The target is XisI, a DNA element excision controlling factor from Cyanophyceae.

Target sequence: MDKLTEYSAIIRRILAEYVQLCNHRPNQDIETFLIVDEPNGHYIWMNLGWQKGDRITGMTVYIRLQNGKICIEEDWTENGIANDLVGAGINKEDIVLAFHEPKMRQYTDFAAAS

Starting binder sequence: SEAARRIRRFLERLIREFNSMLGGYLEKNPDASPEDVADFISELAQPMLSRFIQWLRILARQQ

Here is the predicted structure of the unmutated complex.
């Protein structure tokens, strides 16, 4: 299995596990699911619904797999999704915290360039 | 409470990210003046605080 296929599988597994945990105690007003565009490398943990009269629509995590790099575009998780990816065997040098401005990425423990 | 536990956990993540990035800055800029460090901290902290506040409002809607 090449690196791209391995990374894609790890990303899908970790996000699916989170989605499954959200659905373990379902909020009947909020639907949580995974959106995958595999050919273009987009992985989204999405939430939709209504709560207390407010429209809930948004992503908790958005990951792009681009040029062998895992670009984390959105991460609202409590522990940081990058830590889960490293724990699953992904090299830190292949992860970009893309929710930071490009000039700030060099100061992270992860890759600066996507 | 569960809300308090979640808030503490997210804050701990932000603090770890802040400390890591400040450490990276100081390592790459050993000659940084206190003013340089203050400017960097301002650039780092403002978006983090905004994200934390936005996250809190999202959490409040889910309660």
């Amino acid at each position: 299995m090449d690196k791209l296929t391995e990374y894609s599988a790890i990303i899908r597994r970790i996000l699916a596990e989170y989605v499954q945990l959200c659905n373990h105690r379902p909020n009947q007003d909020i639907e949580t699911f995974l959106i995958v565009d595999e050919p273009n490398g987009h992985y989204i943990w999405m939430n939709l619904g209504w709560q207390k009269g407010d429209r809930i629509t948004g992503m908790t995590v958005y990951i792009r797999l681009q040029n062998g790099k895992i670009c984390i575009e959105e991460d609202w998780t409590e522990n940081g999704i990058a830590n889960d990816l490293v724990g699953a065997g992904i090299n830190k040098e292949d992860i970009v915290l893309a929710f930071h401005e490009p000039k700030m990425r060099q100061y992270t423990d992860f890759a600066a360039a996507s | 409470s569960e809300a308090a536990r979640r808030i503490r956990r997210f804050l701990e993540r932000l603090i770890r990210e802040f400390n890591s990035m400040l450490g990276g800055y100081l390592e790459k800029n050993p000659d940084a003046s206190p003013e340089d460090v203050a400017d960097f901290i301002s650039e780092l902290a403002q978006p983090m605080l905004s994200r934390f506040i936005q996250w809190l409002r999202i959490l409040a809607r889910q309660q």

All structures and changes in binding described here are computed predictions, not measurements.

What happens when the starting design takes R6→E + R9→T in helix 1, along with L44→F + R51→W in helix 2?

Result: Predicted affinity is lower, and the starting design remains the incumbent. Binder R6 and R9 both form salt bridges with target E78, while L44 meets target M104 and R51 lies against target W76 and F99. The candidate cannot be placed reliably, though putting an acid where a base faces E78 plausibly turns attraction into repulsion.

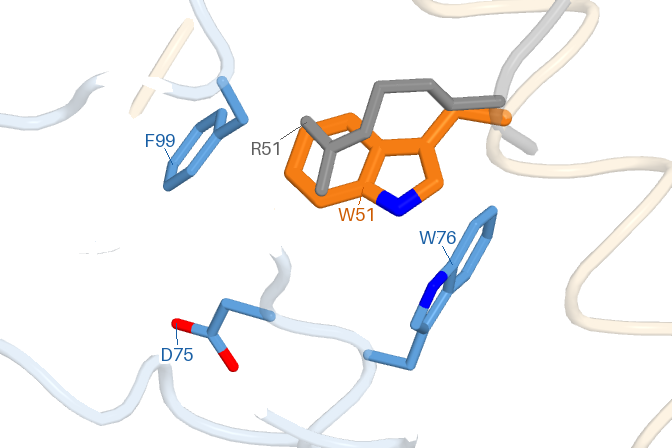
R51→W is shown with target D75, W76 and F99, the old side chain in gray, the new in orange and the target residues in blue. Only one of the repeated predictions is pictured each time, with dashes for its possible hydrogen bonds; a bond that most other predictions lack is treated as absent in the text.

How does Y25→L + F40→M + R51→L + Q63→D fare?

Result: It comes out far behind in the prediction, with no dependable bound structure. In the incumbent, the rings of Y25 and F40 both rest on target Y107, and the backbone of Q63 hydrogen-bonds to target K52. Losing the rings or binder R51 could account for the drop.

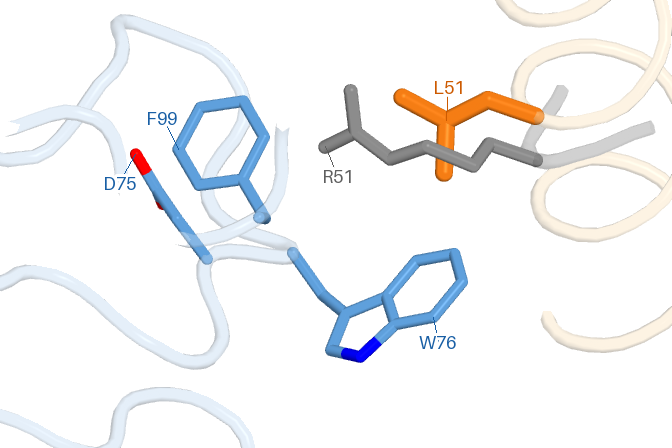
R51→L is shown beside target D75, W76 and F99.

What about S20→T + P47→I, one mutation in each helix?

Result: Predicted affinity is much higher, and this candidate becomes the incumbent. Binder S20 hydrogen-bonds to target D109, whereas T20, with its extra methyl group, nestles against target T108 and D109. Binder P47 has no lasting contact and I47 only grazes target M104, but removing a proline may steady helix 2. Elsewhere, binder R16 gains a hydrogen bond to the backbone of target N79, and I58 meets target W76. Neither mutation can be credited alone.

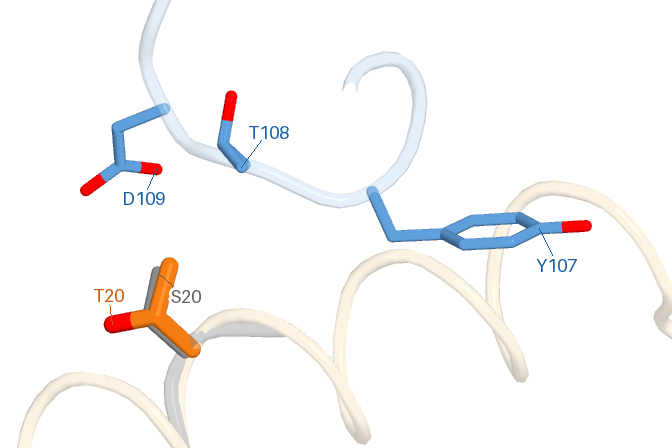
S20→T is shown with target Y107, T108 and D109.

What comes of exchanging two helix 1 arginines, with R9→H + R13→Y?

Result: The pair is predicted to strengthen binding and is carried forward. Binder position 9 gives up its salt bridge to target E78. Position 13 loses one to target D75, along with hydrogen bonds to the target backbone, but the tyrosine still covers target E78, N79 and G80. A flat ring may suit this loop, and salt bridges exposed to water are often worth little. Binder I47 also settles against target M104.

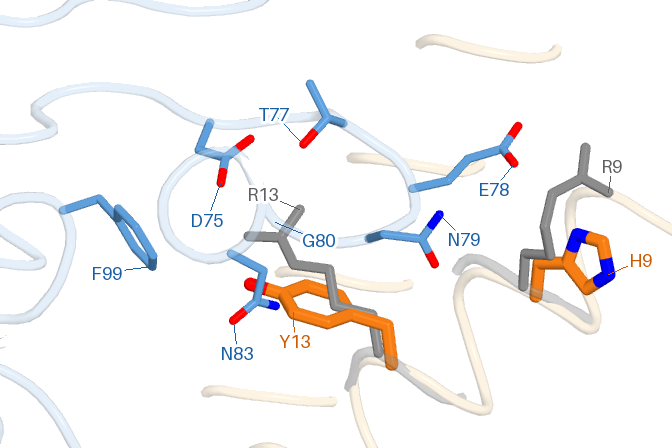
R13→Y and R9→H are shown with target residues including D75, E78, N79 and G80.

Does R6→I + E43→I, replacing a charge in each helix, help or hurt?

Result: The candidate comes out behind in the prediction and is set aside. Two salt bridges disappear, from binder R6 to target E78 and from binder E43 to target K103, and the isoleucines offer almost no contact in return. Relieving the repulsion between E43 and target E101 apparently does not cover the loss.

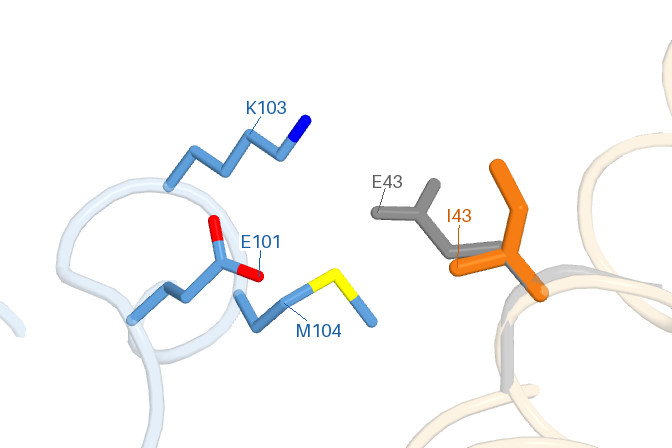
E43→I is shown near target E101, K103 and M104.

Where does Y25→W + Q63→N leave the design?

Result: Predicted affinity is about the same, so the incumbent stays. Binder W25 leans on target Y107 as the tyrosine does, suggesting that either ring serves. At the binder's tail, glutamine and asparagine both merely brush target Q51.

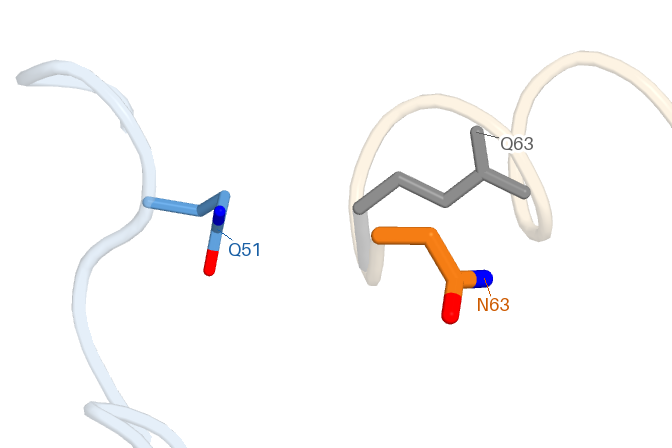
Q63→N is shown next to target Q51.

What is the effect of H9→K + N19→F + M48→F + W55→Y?

Result: This candidate comes out ahead in the prediction and takes over as the incumbent. In helix 2, Y55 gives up the tryptophan's hydrogen bond to the backbone of target W76, but stays against that residue and adds contact and a hydrogen bond with target E78. Binder F48 reaches target H100, where the methionine has no stable partner. In helix 1, K9 lies along target E78, while F19 makes no lasting contact. The gain may be shared among several mutations.

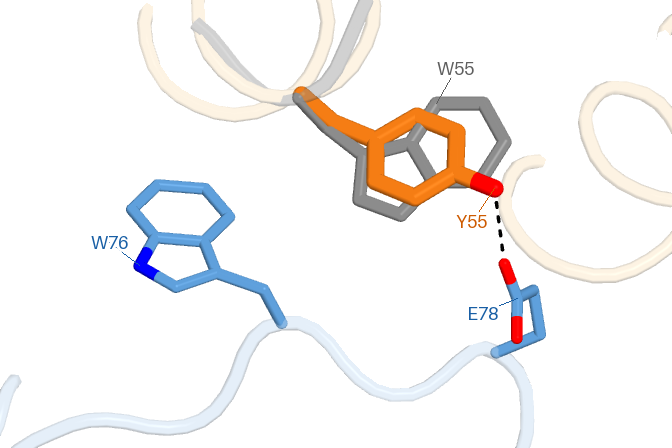
W55→Y is shown with target W76 and E78.

How does helix 2 respond to F48→Q + R51→W?

Result: Predicted affinity is much lower, and neither mutation is kept. Binder Q48 lets go of target H100. W51 touches target W76, F99 and H100, but lacks the arginine's hydrogen bond to the backbone of target D75. Binder F10, Y13 and I47 also lose contacts, so the bulky ring may shift how both helices sit.

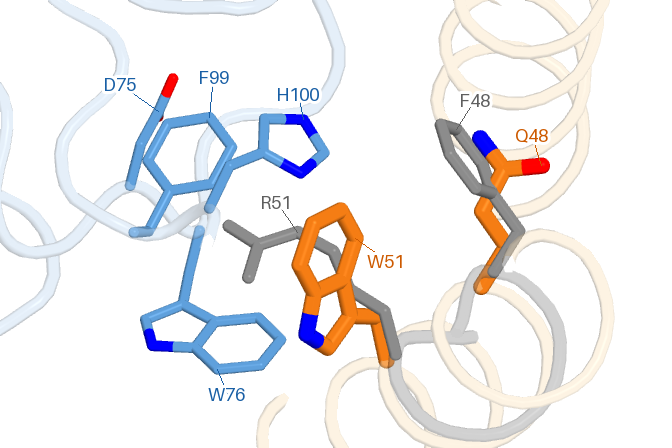
R51→W and F48→Q are shown with target D75, W76, F99 and H100.

What follows from K28→S + I58→Y, which shortens one side chain and enlarges another?

Result: The pair is predicted to weaken binding greatly. Binder K28, late in helix 1, stretches along target Q106 and Y107, while serine scarcely reaches Y107. In helix 2, Y58 keeps the contact with target W76 and adds a hydrogen bond to target T60. The lost lysine contact or a poorly accommodated tyrosine may outweigh that new bond.

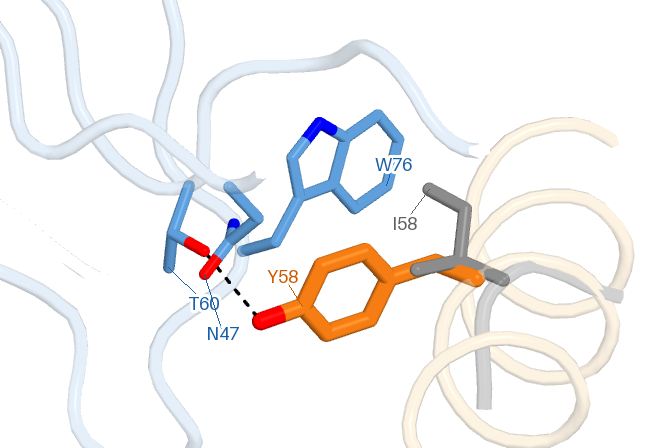
I58→Y is shown among target N47, T60 and W76.

How does F10→Y + M21→L + K28→T + Y55→H compare with the incumbent?

Result: It falls far behind in the prediction, and its position on the target is uncertain. Two patches are altered at once: binder F10 and Y55 normally meet target W76 and E78, while M21 and K28 meet the region around target Y107. Without trustworthy new contacts, the loss cannot be traced to either.

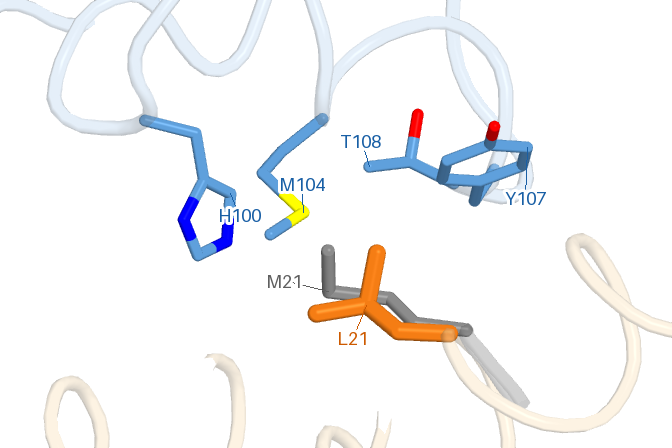
M21→L is shown with target H100, M104, Y107 and T108.

What do two serines, K9→S + Q62→S, do?

Result: Predicted binding is essentially unchanged, and the incumbent holds. Binder S9 still touches target E78, so a positive charge seems unnecessary there. Near the end of helix 2, position 62 trades contact with target I30 for a glancing touch on target Q51, at no evident cost.

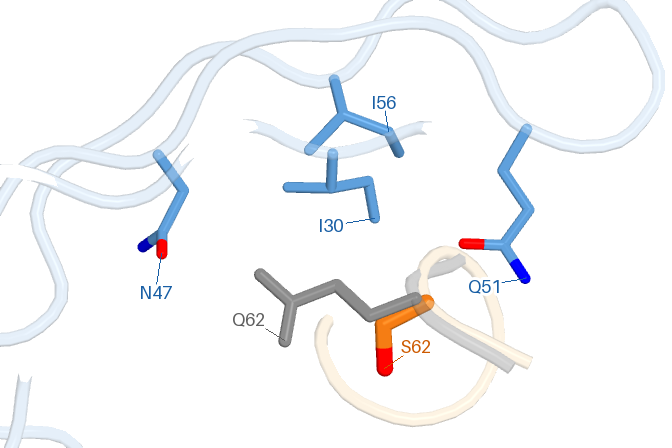
Q62→S is shown with target I30, N47, Q51 and I56.

What if two phenylalanines are replaced, with F10→N + F48→L?

Result: The candidate comes out roughly level in the prediction and is not adopted. Binder F10 spans target W76, T77 and E78, whereas N10 touches only E78 and hydrogen-bonds to its backbone. L48 keeps faint contact with target H100. Binder R5 gains a salt bridge to E78 while Y55 loses its hydrogen bond there, so gains and losses may cancel.

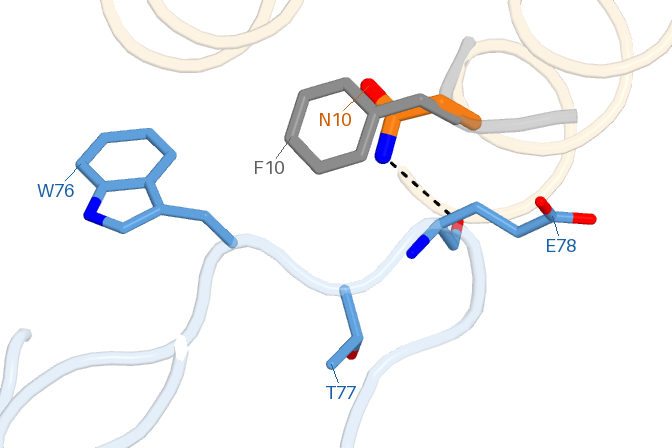
F10→N is shown beside target W76, T77 and E78.

Which way does Y13→I + L44→R move the prediction?

Result: Predicted affinity is far lower, and no reliable bound arrangement emerges. Isoleucine at binder position 13 may cover the target's E78 to G80 loop less well than the longer tyrosine or arginine. In helix 2, R44 puts a charge where leucine skims the nonpolar target M104, which could also be costly.

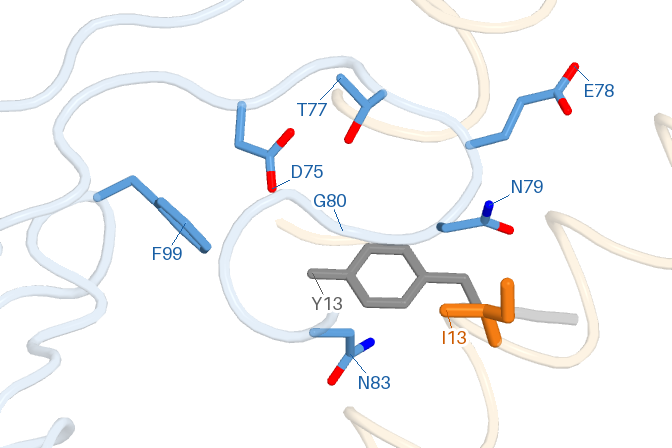
Y13→I is shown with target residues including E78, N79 and G80.

What is the outcome of M21→L + Y25→F + F40→Y + Y55→M?

Result: These mutations are predicted to weaken binding sharply. Binder F25 and Y40 keep the same target partners as the rings they replace. L21, however, retains target Y107 and T108 while losing H100 and M104, and M55 loses target E78 and hardly reaches W76. The contacts thus point toward positions 21 and 55, without separating them.

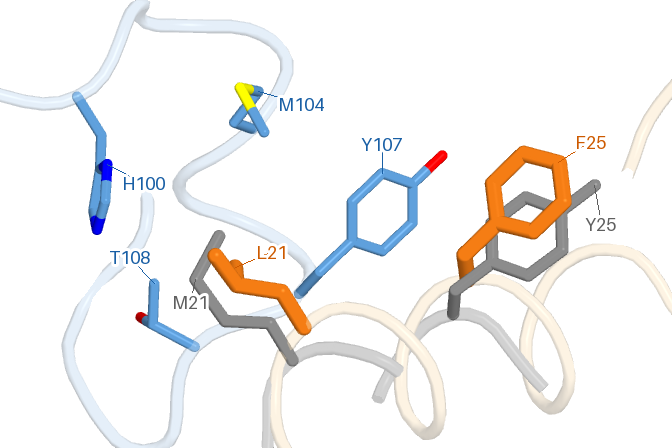
M21→L and Y25→F are shown with target H100, M104, Y107 and T108.

And how does F10→I + N29→L + F40→V + R51→L turn out?

Result: It trails far behind in the prediction and cannot be positioned with confidence. Binder N29, in the loop between the helices, has only a slight touch on target Y107 to lose. Likelier causes are shrinking F40, which covers target M104 and Y107, and replacing R51 with a side chain unable to hydrogen-bond to the backbone of target D75.

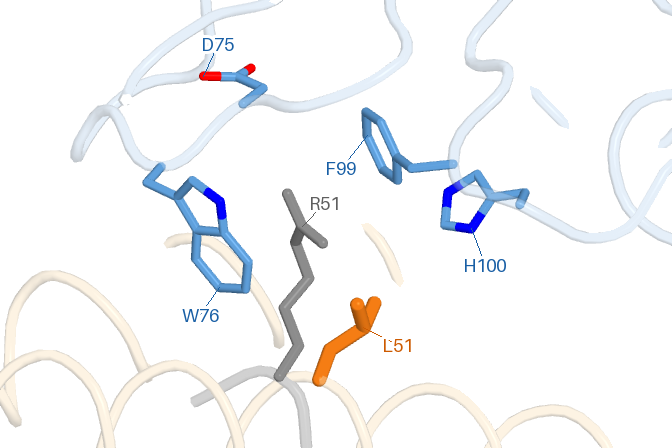
R51→L is shown with target D75, W76, F99 and H100.

What does M21→I + Y55→N bring?

Result: Predicted affinity is much lower. Like leucine, isoleucine at binder position 21 keeps target Y107 and T108 but misses H100 and M104, suggesting that branched side chains lack methionine's reach. Binder N55 touches target W76 but not E78, and F10 slips off target W76 and T77. A new salt bridge from binder K9 to E78 does not make up the difference.

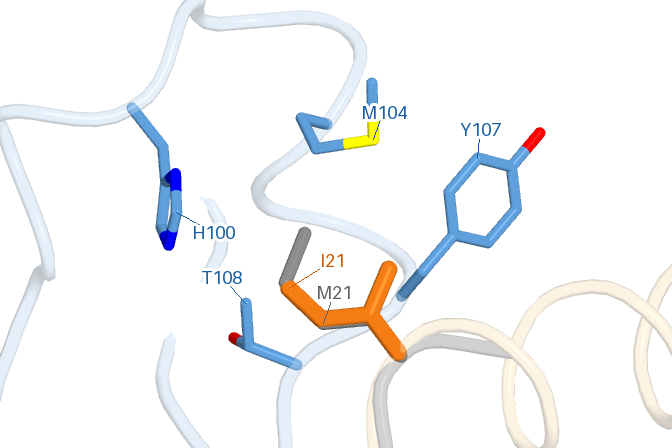
M21→I is shown among target H100, M104, Y107 and T108.

How does the design take L44→G + R51→L, two turns apart on helix 2?

Result: The pair is predicted to weaken binding severely, leaving no well-defined complex. Leucine again removes the charge and hydrogen-bond donors that binder R51 presents to target D75. L44 has little contact with target M104 to give up, but glycine tends to destabilize helices, so either mutation may contribute.

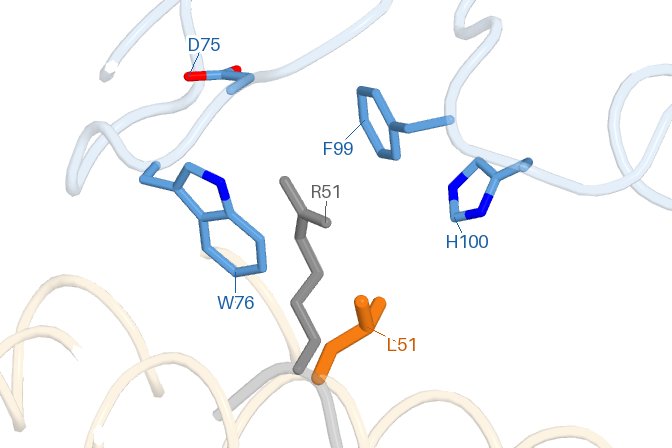
R51→L is shown against target D75, W76, F99 and H100.

What happens with K9→E + P34→A + F48→H + Q62→R?

Result: Predicted affinity hardly moves, and the incumbent is retained. Binder E9 stays against target E78 despite their like charges, and position 34 has no steady contact either way. H48 loses target H100, while R62 exchanges target I30 for contact with target N47 and a hydrogen bond to target T60. These effects may be small or may offset each other.

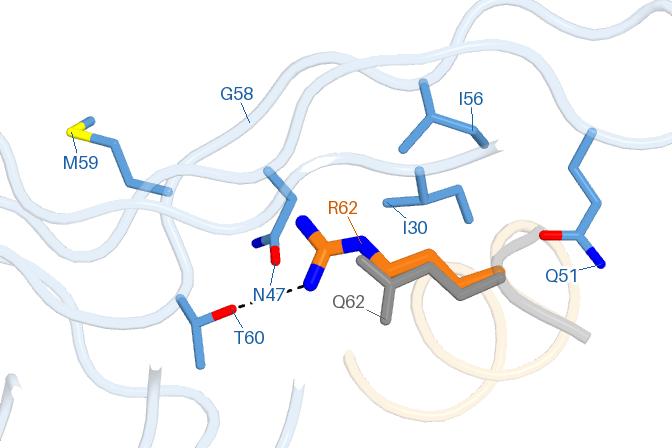
Q62→R is shown with target residues including I30, N47 and T60.

The best design overall is the seventh candidate, which carries R9→K + R13→Y + N19→F + S20→T + P47→I + M48→F + W55→Y relative to the start. Its predicted affinity is much higher than the starting design's, and its interface is modelled with confidence.

Final binder sequence: SEAARRIRKFLEYLIREFFTMLGGYLEKNPDASPEDVADFISELAQIFLSRFIQYLRILARQQ

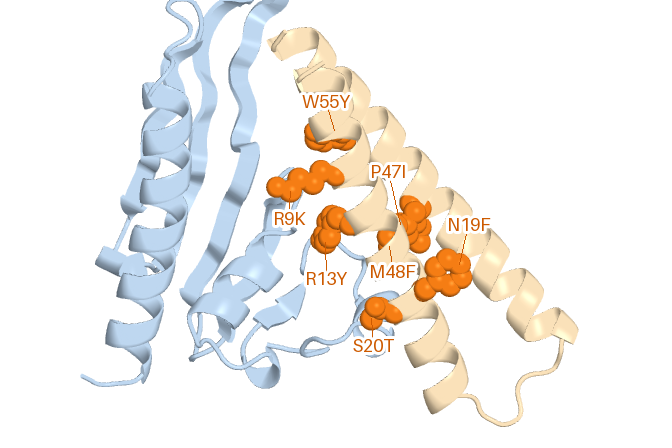
The whole final complex is shown with the target in pale blue, the binder in pale orange and side chains that differ from the start as orange spheres.

The predictions favor a binder that covers two patches of XisI. At the target loop from D75 to G80, they favor tyrosines at binder positions 13 and 55, R6 paired with target E78, and I58 against target W76. They also favor arginine at 51, which lies along target W76 and F99 while hydrogen-bonding to the D75 backbone. Every candidate replacing it falls behind, though always with other mutations present.

At the target patch from H100 to D109, the predictions favor a long, unbranched methionine at binder position 21, aromatic rings at 25 and 40, lysine at 28, glutamate at 43 facing target K103, and the combination of T20 and I47. Binder positions 9, 48, 62 and 63 appear more forgiving, and position 10 accepts asparagine in one combination.

The predictions argue against leucine or tryptophan at binder position 51, a branched residue at 21 together with a smaller one at 55, and removing the R6 and E43 salt bridges together. Shortening K28, enlarging I58, putting isoleucine at 13, removing the ring at 40 and replacing L44 also call for caution, although each appears only alongside other mutations.